Tuning an antibody Fv against a T9SS sorting domain

The target is a T9SS type A sorting domain-containing protein from Bacteroidota, or possibly one domain of it. The site is a face of beta strands with its adjoining loops and a bit of helix, and the binder is an antibody Fv.

Target sequence: MANPLNQIKVFPNPATDVLNVDLGPSVSSEFTIQLISLQGSILGEWKIIGNRKQIFLPSSVTNGIYFVALRSKDHTFYHKVIITH

Starting Fv: VH: DVQLQESGPSLVKPSQTLSLTCSVTGDSISSGDWSWIRKFPGNRLEYMGYVFYDGGIFYNPSLKSRISITRDTSKNQYYLDLNSVTTEDTATYYCANQQLGYWGQGTLVTVSA VL: DIVLTQSPATLSVTPGNSVSLSCRASQSVRSFLHWYQQKSHESPRLLIKYADTRASGIPSRFRGRGRGTRFRLSINSVETEDFGMYFCQQDYQILHTFGGGTKLEIK

This is the structural model for those sequences.
């Protein structure tokens, strides 16, 4: 895969209750999205159909810094997100 | 074409801070994710932490009170500080990219009085 | 933490014979399991990524399989350059962990 880091967007950041993930025009890869705490716990997992996904954050997610992992067969990308309610 | 090289002292006294530098050539550190890994005597490997392309940092929780990872994108370097070392921190320290296809040569750091 | 248990700890083999190395995860890592070779005084070398895909430049005698909690690395017709340490590694969790390794040595 060409380096998709330039095309991947996770927004808004900071977020309140919704995260949007946009992979750009990379249509040949399937991605799994994970929400990860600072301690490394996986708090939620979703699959992307197409190149965009809207994630409704679980109610257990409190204010703070989290990571979003975007995982394909060949790559994993991490993105820092800030959640403020 | 991507190369990583660790630099820093090979001997550190107990209670001091271990400080290492990873110099990266062939790619910008702001376009990838980078890690510190150590290998203890007896062949146990441990991830210490990561600095991500967007500047986010994840620390191994077992090290969180003692570890600091930083980067300098203008020098294309990232750094490891490990505070309050003991002889149990004696290891070969590696820098590597996140997908572990590129590793530095490793640097042995001995913690000894 | 996800614990990876490799067995056997040491495997003695005559060149030309085939071997299989085991890695068991304490919980499912799905297919996020990778294999590395490390020879004396060298950095680890990625062999197999995502359970079954050879990294670039890796000979076809190396084959990975598995999913979930049980994984194997096979080496058909072991060559003298294959002796050394083999590690499995998971990246299912952001805290990546390695197995304790299997030493492959000449019989």
């Amino acid at each position: 895969m060409a380096n998709p880091l330039n095309q991947i967007k996770v927004f808004p950041n900071p977020a309140t209750d919704v995260l949007n993930v946009d992979l750009g025009p990379s249509v040949s890869s399937e991605f799994t999205i994970q929400l990860i705490s600072l301690q490394g716990s996986i708090l939620g997992e979703w699959k992307i159909i197409g190149n965009r996904k809207q994630i409704f954050l679980p109610s257990s997610v409190t204010n703070g810094i989290y990571f979003v992992a975007l995982r394909s067969k060949d790559h994993t990308f991490y993105h820092k997100v800030i959640i403020t309610h | 074409d991507v190369q990583l090289q660790e630099s820093g002292p090979s001997l550190v006294k107990p209670s001091q801070t271990l400080s290492l530098t990873c110099s990266v050539t062939g790619d910008s550190i702001s376009s990838g994710d980078w890690s510190w890994i150590r290998k203890f005597p007896g062949n146990r490997l441990e991830y210490m932490g990561y600095v991500f392309y967007d500047g986010g940092i994840f620390y191994n929780p077992s090290l969180k009170s003692r570890i600091s990872i930083t980067r300098d994108t203008s020098k294309n370097q990232y750094y490891l500080d490990l505070n309050s070392v003991t002889t149990e921190d004696t290891a070969t320290y590696y820098c590597a990219n996140q997908q572990l296809g590129y590793w530095g040569q490793g640097t042995l750091v001995t913690v000894s009085a | 933490d996800i614990v990876l248990t490799q067995s056997p700890a040491t495997l003695s083999v005559t060149p030309g014979n085939s071997v299989s190395l085991s890695c068991r995860a304490s919980q499912s890592v799905r297919s996020f399991l990778h294999w590395y070779q490390q020879k004396s005084h060298e950095s680890p070398r990625l062999l197999i990524k995502y359970a079954d895909t050879r990294a670039s430049g890796i000979p076809s005698r190396f084959r990975g399989r598995g999913r979930g909690t049980r994984f194997r690395l096979s080496i058909n017709s072991v060559e003298t350059e294959d002796f050394g340490m083999y590690f499995c590694q998971q990246d299912y969790q952001i805290l990546h962990t390695f197995g304790g390794g299997t030493k492959l040595e000449i019989k």

Numbering runs sequentially along each chain, and residues without a heavy-chain or light-chain label are the target's. At the outset, the heavy chain's CDR-H2 lies against L5, F67 and the stretch from Y78 to K80. The light chain reaches E45, R71 and the loop around K73, and its CDR-L3 also shares F67 and Y78. All structures and outcomes here are computed, with the interface assessed in models rather than measured.

The first step is light-chain Y50→M, and the binder bearing it is predicted to hold the target about as well as the starting design, which remains the working design. The CDR-L2 tyrosine rests against K73 and D74 and hydrogen-bonds to the H75 backbone. Methionine keeps only K73, suggesting that the other contacts add little.

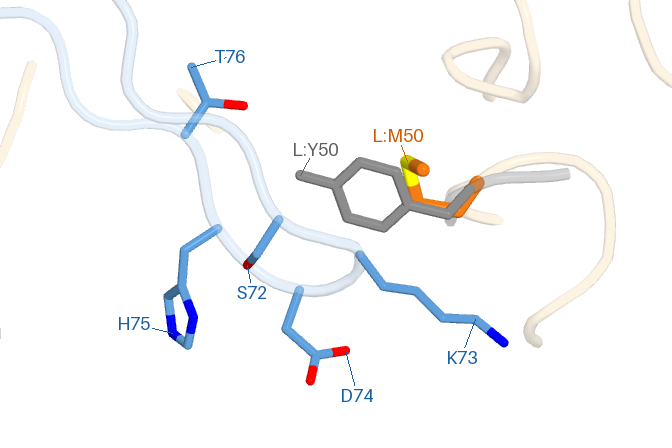
Light-chain Y50→M beside target K73, D74 and H75, with the old side chain gray, the new one orange and the target's residues blue. In every panel, a dashed line is a polar contact in that particular model; only those that persist from model to model count as bonds in the text.

Next comes heavy-chain F52→V/light-chain Y92→F, and the result is a far looser predicted binder. Heavy-chain F52 normally lies against F67 and Y78, while light-chain Y92 hydrogen-bonds to E45. Valine is smaller and phenylalanine lacks the hydroxyl, so either could matter, but the variant cannot be placed reliably on the target.

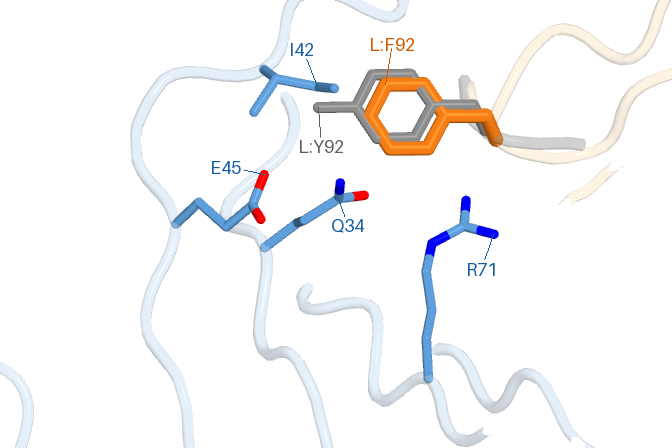
Light-chain Y92→F with target Q34, I42, E45 and R71.

With light-chain Y50→T/I94→T, predicted binding deteriorates sharply, and no dependable pose emerges. Light-chain I94, in CDR-L3, sits among I36, G40, F67 and Y78. A smaller, polar threonine seems ill suited to that greasy patch, though the aromatic ring facing K73 disappears in the same step.

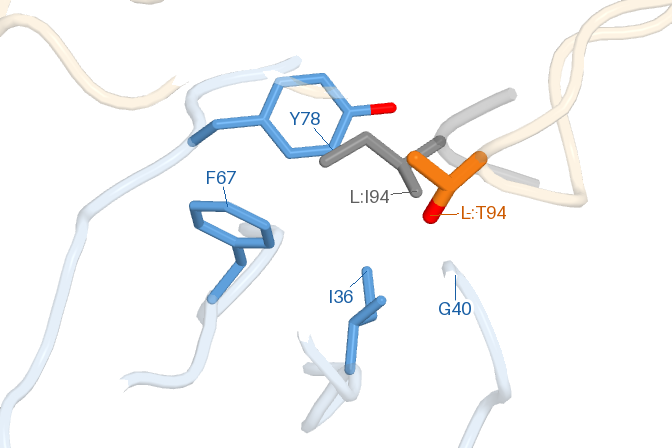
Light-chain I94→T with target I36, G40, F67 and Y78.

The binder bearing heavy-chain D33→V/F58→Y/light-chain I94→M is predicted to stick far less well than the working design, and its placement is uncertain. Heavy-chain D33 only grazes Y78, but heavy-chain F58 and light-chain I94 both cover G40 and F67. That shared patch may be sensitive to shape, although no single replacement can be blamed.

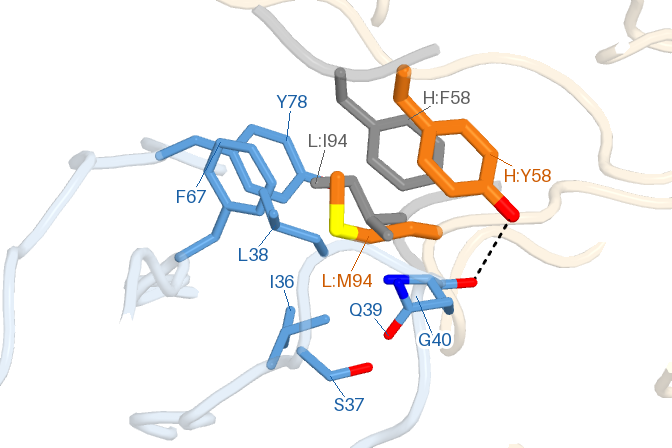
Light-chain I94→M and heavy-chain F58→Y near target I36, G40, F67 and Y78.

Heavy-chain Y53→H gives a tighter predicted binder and becomes the working design. Histidine preserves this CDR-H2 position's contact with L5 but trades the hydrogen bond to H79 for one to the Y78 backbone. Heavy-chain Q99, in CDR-H3, also gains a hydrogen bond to the T76 backbone. The smaller ring may let the heavy chain settle better along this strand.

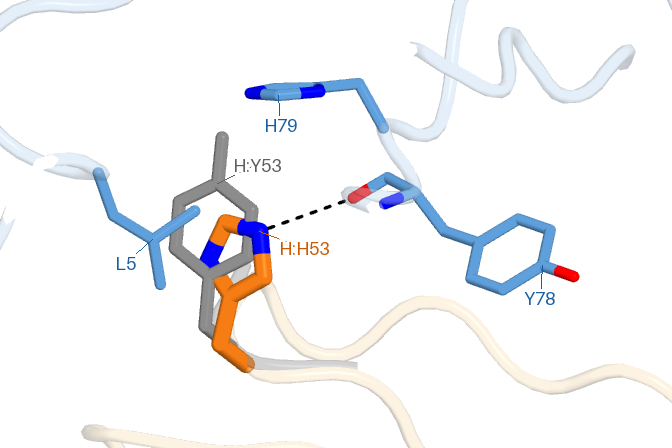
Heavy-chain Y53→H with target L5, Y78 and H79.

For light-chain R30→Y/Y92→F/I94→E, computed binding falls steeply, with no convincing pose. The replacements remove the arginine that pairs with E45 and hydrogen-bonds to T32, delete the tyrosine hydroxyl that also serves E45, and introduce a charge where isoleucine met the hydrophobic patch. Any of these could be costly.

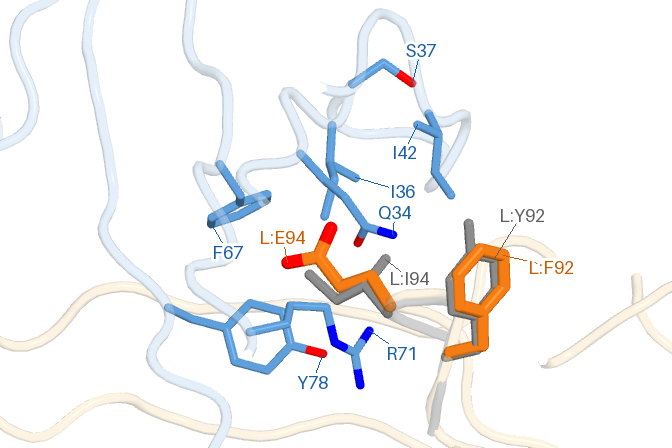
Light-chain I94→E and Y92→F, laid onto the earlier design's pose, near target I36, I42, F67, R71 and Y78.

The binder bearing heavy-chain S30→R/D33→Y/light-chain L33→F is predicted to hold on better, and all three are carried forward. In CDR-H1, tyrosine leans against Y78 where aspartate only brushed it, and the arginine just reaches L5. Light-chain position 33 stays clear of the target, while light-chain Y92 gains a backbone hydrogen bond with Q34. The aromatic contact is the most obvious explanation, but it is not tested alone.

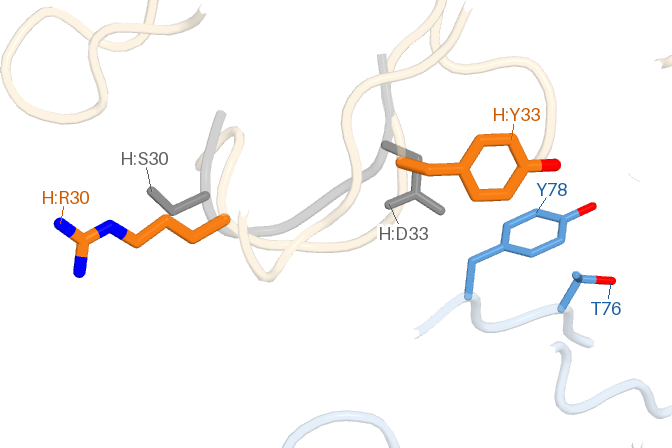
Heavy-chain D33→Y and S30→R with target T76 and Y78.

Heavy-chain I57→T/light-chain Y50→V yields a looser predicted binder than the working design. Threonine skims F67 just as isoleucine did, and valine keeps K73 but loses D74. Methionine lost D74 without penalty, so the contacts alone do not explain this result.

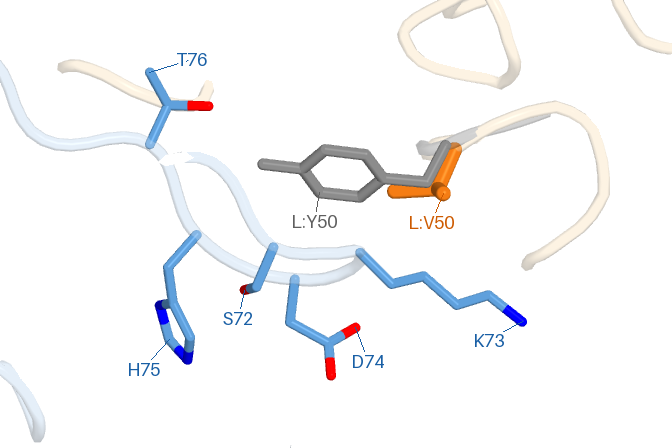
Light-chain Y50→V beside target K73 and D74.

With light-chain F32→Y/Y50→F, predicted binding improves, and both join the working design. The CDR-L1 ring at 32 still lies against R71, and phenylalanine at 50 keeps K73 while releasing D74. Light-chain K49, a framework residue, now forms a salt bridge with D74, while heavy-chain Y33 reaches T76 and heavy-chain H53 rests against H79. This looks like a small reseating of the whole Fv, which neither replacement can claim alone.

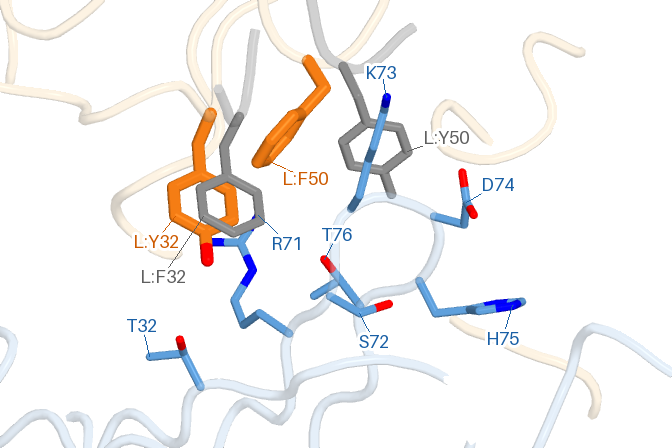
Light-chain Y50→F and F32→Y near target T32, R71, K73 and D74.

The binder bearing light-chain Y92→N is predicted to stick less well. The tyrosine contacts I42, hydrogen-bonds to E45, and makes backbone hydrogen bonds with Q34 and R71. Asparagine only grazes the latter pair, and the light-chain K49 salt bridge to D74 is lost too. The long aromatic side chain appears to help hold CDR-L3 in place.

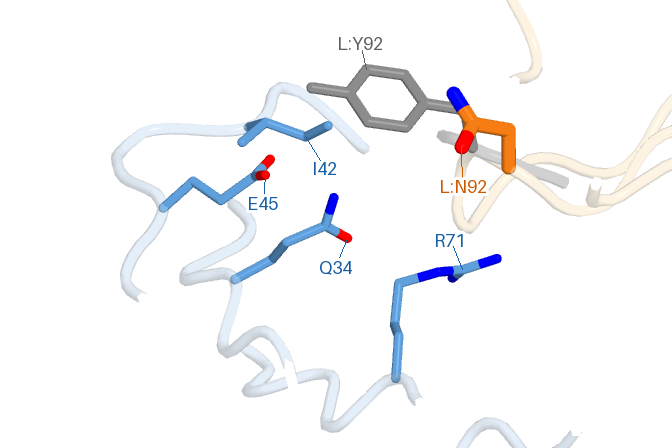
Light-chain Y92→N with target Q34, I42, E45 and R71.

Light-chain F50→K produces a far looser predicted binder. Lysine hydrogen-bonds to the K73 backbone but gives up the ring's packing, and both the light-chain K49 salt bridge and a hydrogen bond from light-chain T53 to K73 vanish. A positive charge beside K73 is the likely trouble, since uncharged methionine was tolerated here earlier.

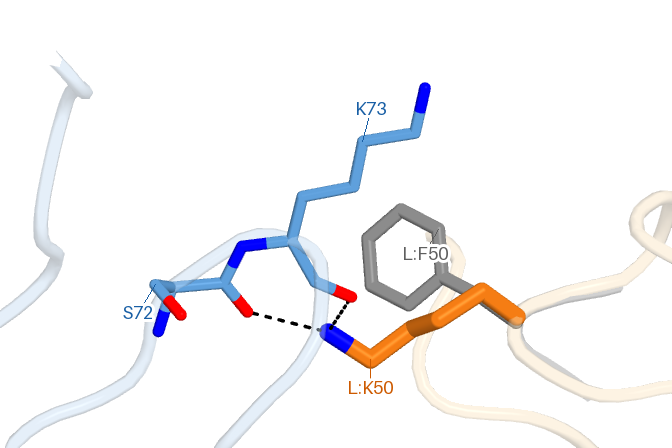
Light-chain F50→K beside target S72 and K73.

For heavy-chain F58→E/light-chain H96→S, modelled binding drops heavily and the pose is unresolved. Glutamate puts a charge in place of the ring covering G40 and F67, while serine is probably too short to reproduce the histidine's hydrogen bond to Y78. Their separate costs are unknown.

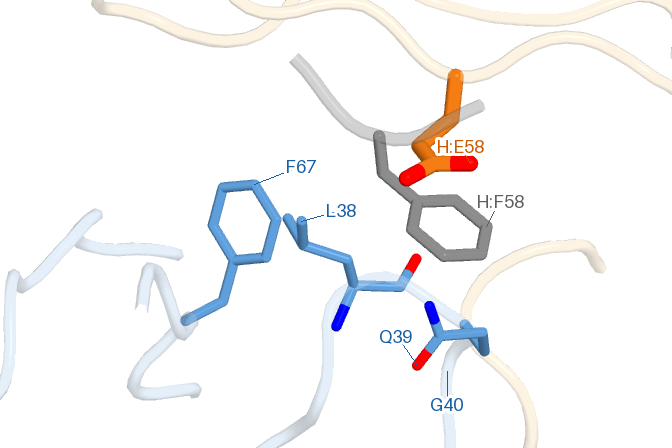
Heavy-chain F58→E with target L38, Q39, G40 and F67.

The binder bearing light-chain Y32→F/T53→Y/Y92→M is predicted to hold the target much less well, again without a trustworthy pose. Phenylalanine at 32 was compatible with earlier working designs, so suspicion falls more on the other two. One replaces the small hydrogen-bonding partner of K73, and the other removes the ring and hydroxyl that meet I42 and E45.

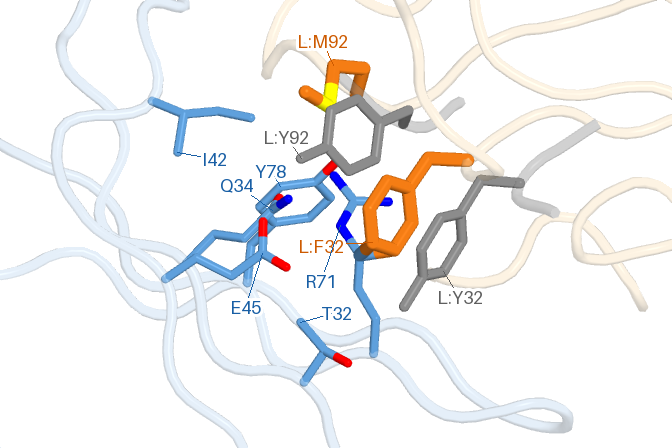
Light-chain Y92→M and Y32→F near target I42, E45 and R71.

Heavy-chain F52→V, now on its own, gives a much looser predicted binder. Valine still touches Y78 but no longer reaches F67. Heavy-chain Y50 picks up contact with Y78, yet heavy-chain Y33 and Q99 both let go of T76. A ring spanning both target aromatics seems to set the heavy chain's position, and its loss could account for the earlier result with this replacement.

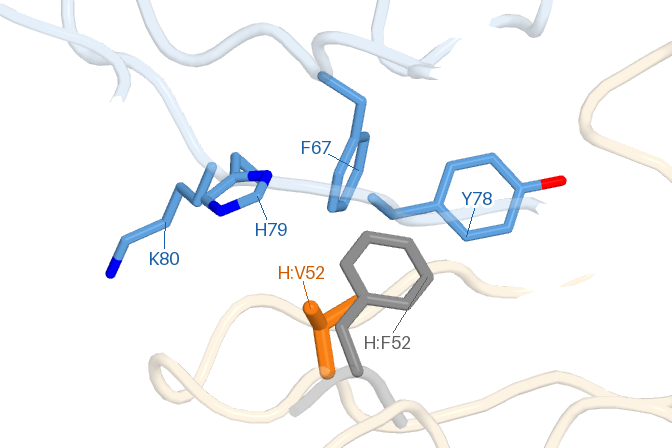
Heavy-chain F52→V with target F67, Y78, H79 and K80.

With light-chain R30→V, predicted binding weakens. The arginine's salt bridge to E45 goes, and valine makes no lasting contact in its place. Light-chain K49 and T53 also lose their hold on D74 and K73, so this charge pair may steady the light chain more broadly.

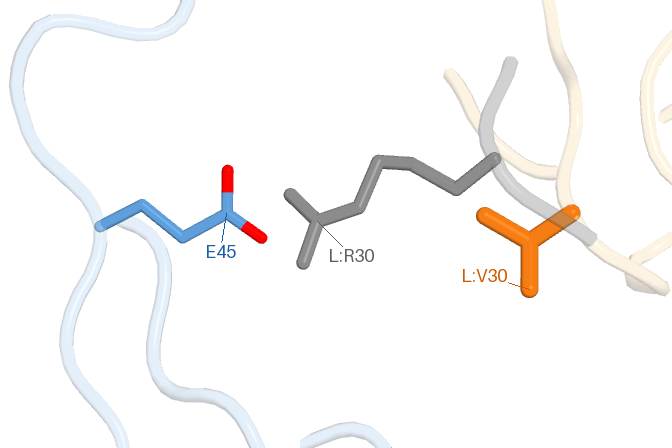
Light-chain R30→V with target E45.

The binder bearing heavy-chain F58→M/light-chain T53→Y is predicted to stick far less well. Methionine only brushes L38, G40 and F67, where phenylalanine sat firmly against the last two. Tyrosine exchanges the hydrogen bond to K73 for packing, and heavy-chain H53 leaves L5. This step cannot separate the two replacements.

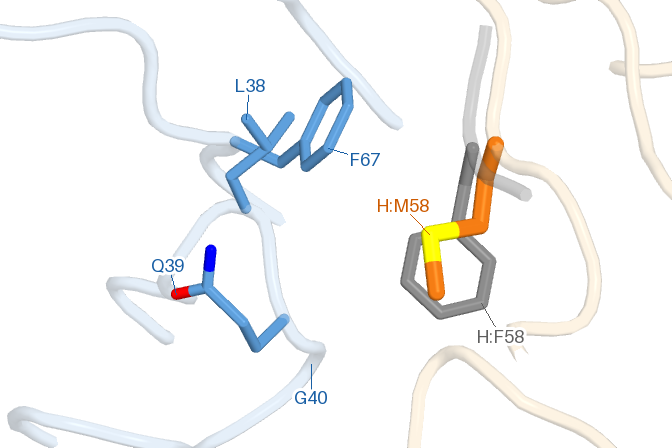
Heavy-chain F58→M near target L38, Q39, G40 and F67.

Heavy-chain D54→F makes a far looser predicted binder. The CDR-H2 aspartate hydrogen-bonds to the K80 backbone, whereas phenylalanine spreads across F67, Y78, H79 and K80. That is more surface, but the hydrogen bond is gone and neighboring heavy-chain H53 loses L5 and H79. The ring apparently gains its contacts by displacing better ones.

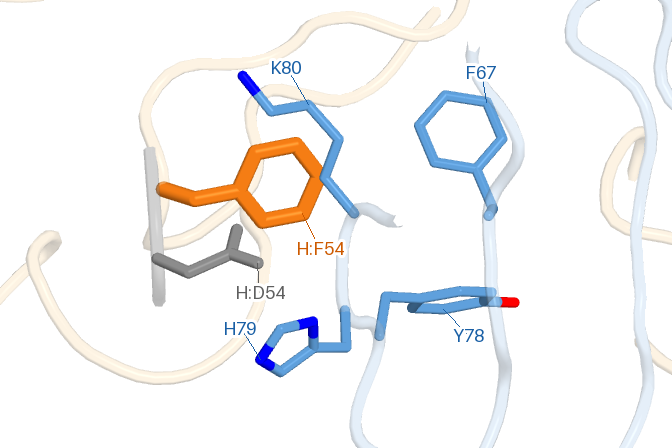
Heavy-chain D54→F with target F67, Y78, H79 and K80.

For heavy-chain F58→M alone, computed binding deteriorates sharply. Methionine loses G40 and makes only glancing contact with L38 and F67, which is enough to account for the earlier paired result. Hydrophobicity alone seems insufficient here, probably because a flat ring fits over the exposed glycine backbone better than a flexible chain does.

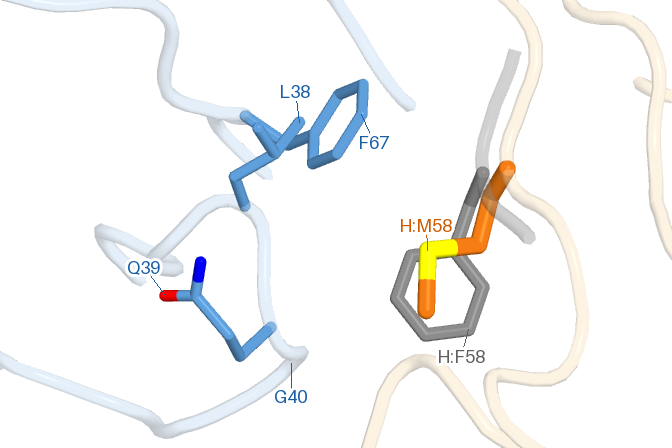
Heavy-chain F58→M with target L38, Q39, G40 and F67.

The best design overall is the one reached at the ninth step, carrying heavy-chain S30→R/D33→Y/Y53→H and light-chain F32→Y/L33→F/Y50→F. It is predicted to bind far better than the starting Fv, and its interface is modelled with confidence.

Final Fv: VH: DVQLQESGPSLVKPSQTLSLTCSVTGDSIRSGYWSWIRKFPGNRLEYMGYVFHDGGIFYNPSLKSRISITRDTSKNQYYLDLNSVTTEDTATYYCANQQLGYWGQGTLVTVSA VL: DIVLTQSPATLSVTPGNSVSLSCRASQSVRSYFHWYQQKSHESPRLLIKFADTRASGIPSRFRGRGRGTRFRLSINSVETEDFGMYFCQQDYQILHTFGGGTKLEIK

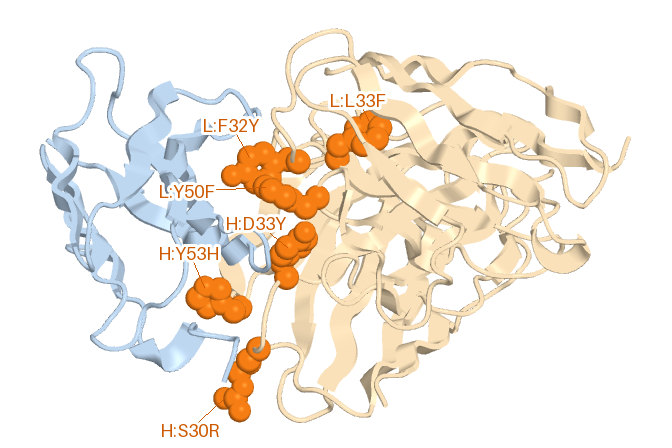
The final complex, with the target pale blue, the binder pale orange and side chains that differ from the start as orange spheres.

The predictions favor a binder that covers the hydrophobic patch around G40, F67 and Y78 with closely fitting side chains. Heavy-chain F52 and F58 have the clearest support, since valine and methionine respectively are very costly. Heavy-chain Y33 and light-chain I94 and H96 complete this region, though they were only changed alongside other residues. Along the stretch from Y78 to K80, the models prefer compact hydrogen-bonding groups, namely histidine at heavy-chain 53 and aspartate at 54.

On the light-chain side, they favor arginine at 30 and tyrosine at 92 to engage E45, with D91 and a ring at 32 meeting R71 throughout the working designs. Position 50 does best with a sizeable uncharged side chain against K73, flanked in the best design by light-chain K49 and T53. The predictions argue against shrinking the aromatic anchors, stripping E45 of its partners, putting a positive charge at light-chain 50, or trading the hydrogen bond to the K80 backbone for hydrophobic bulk.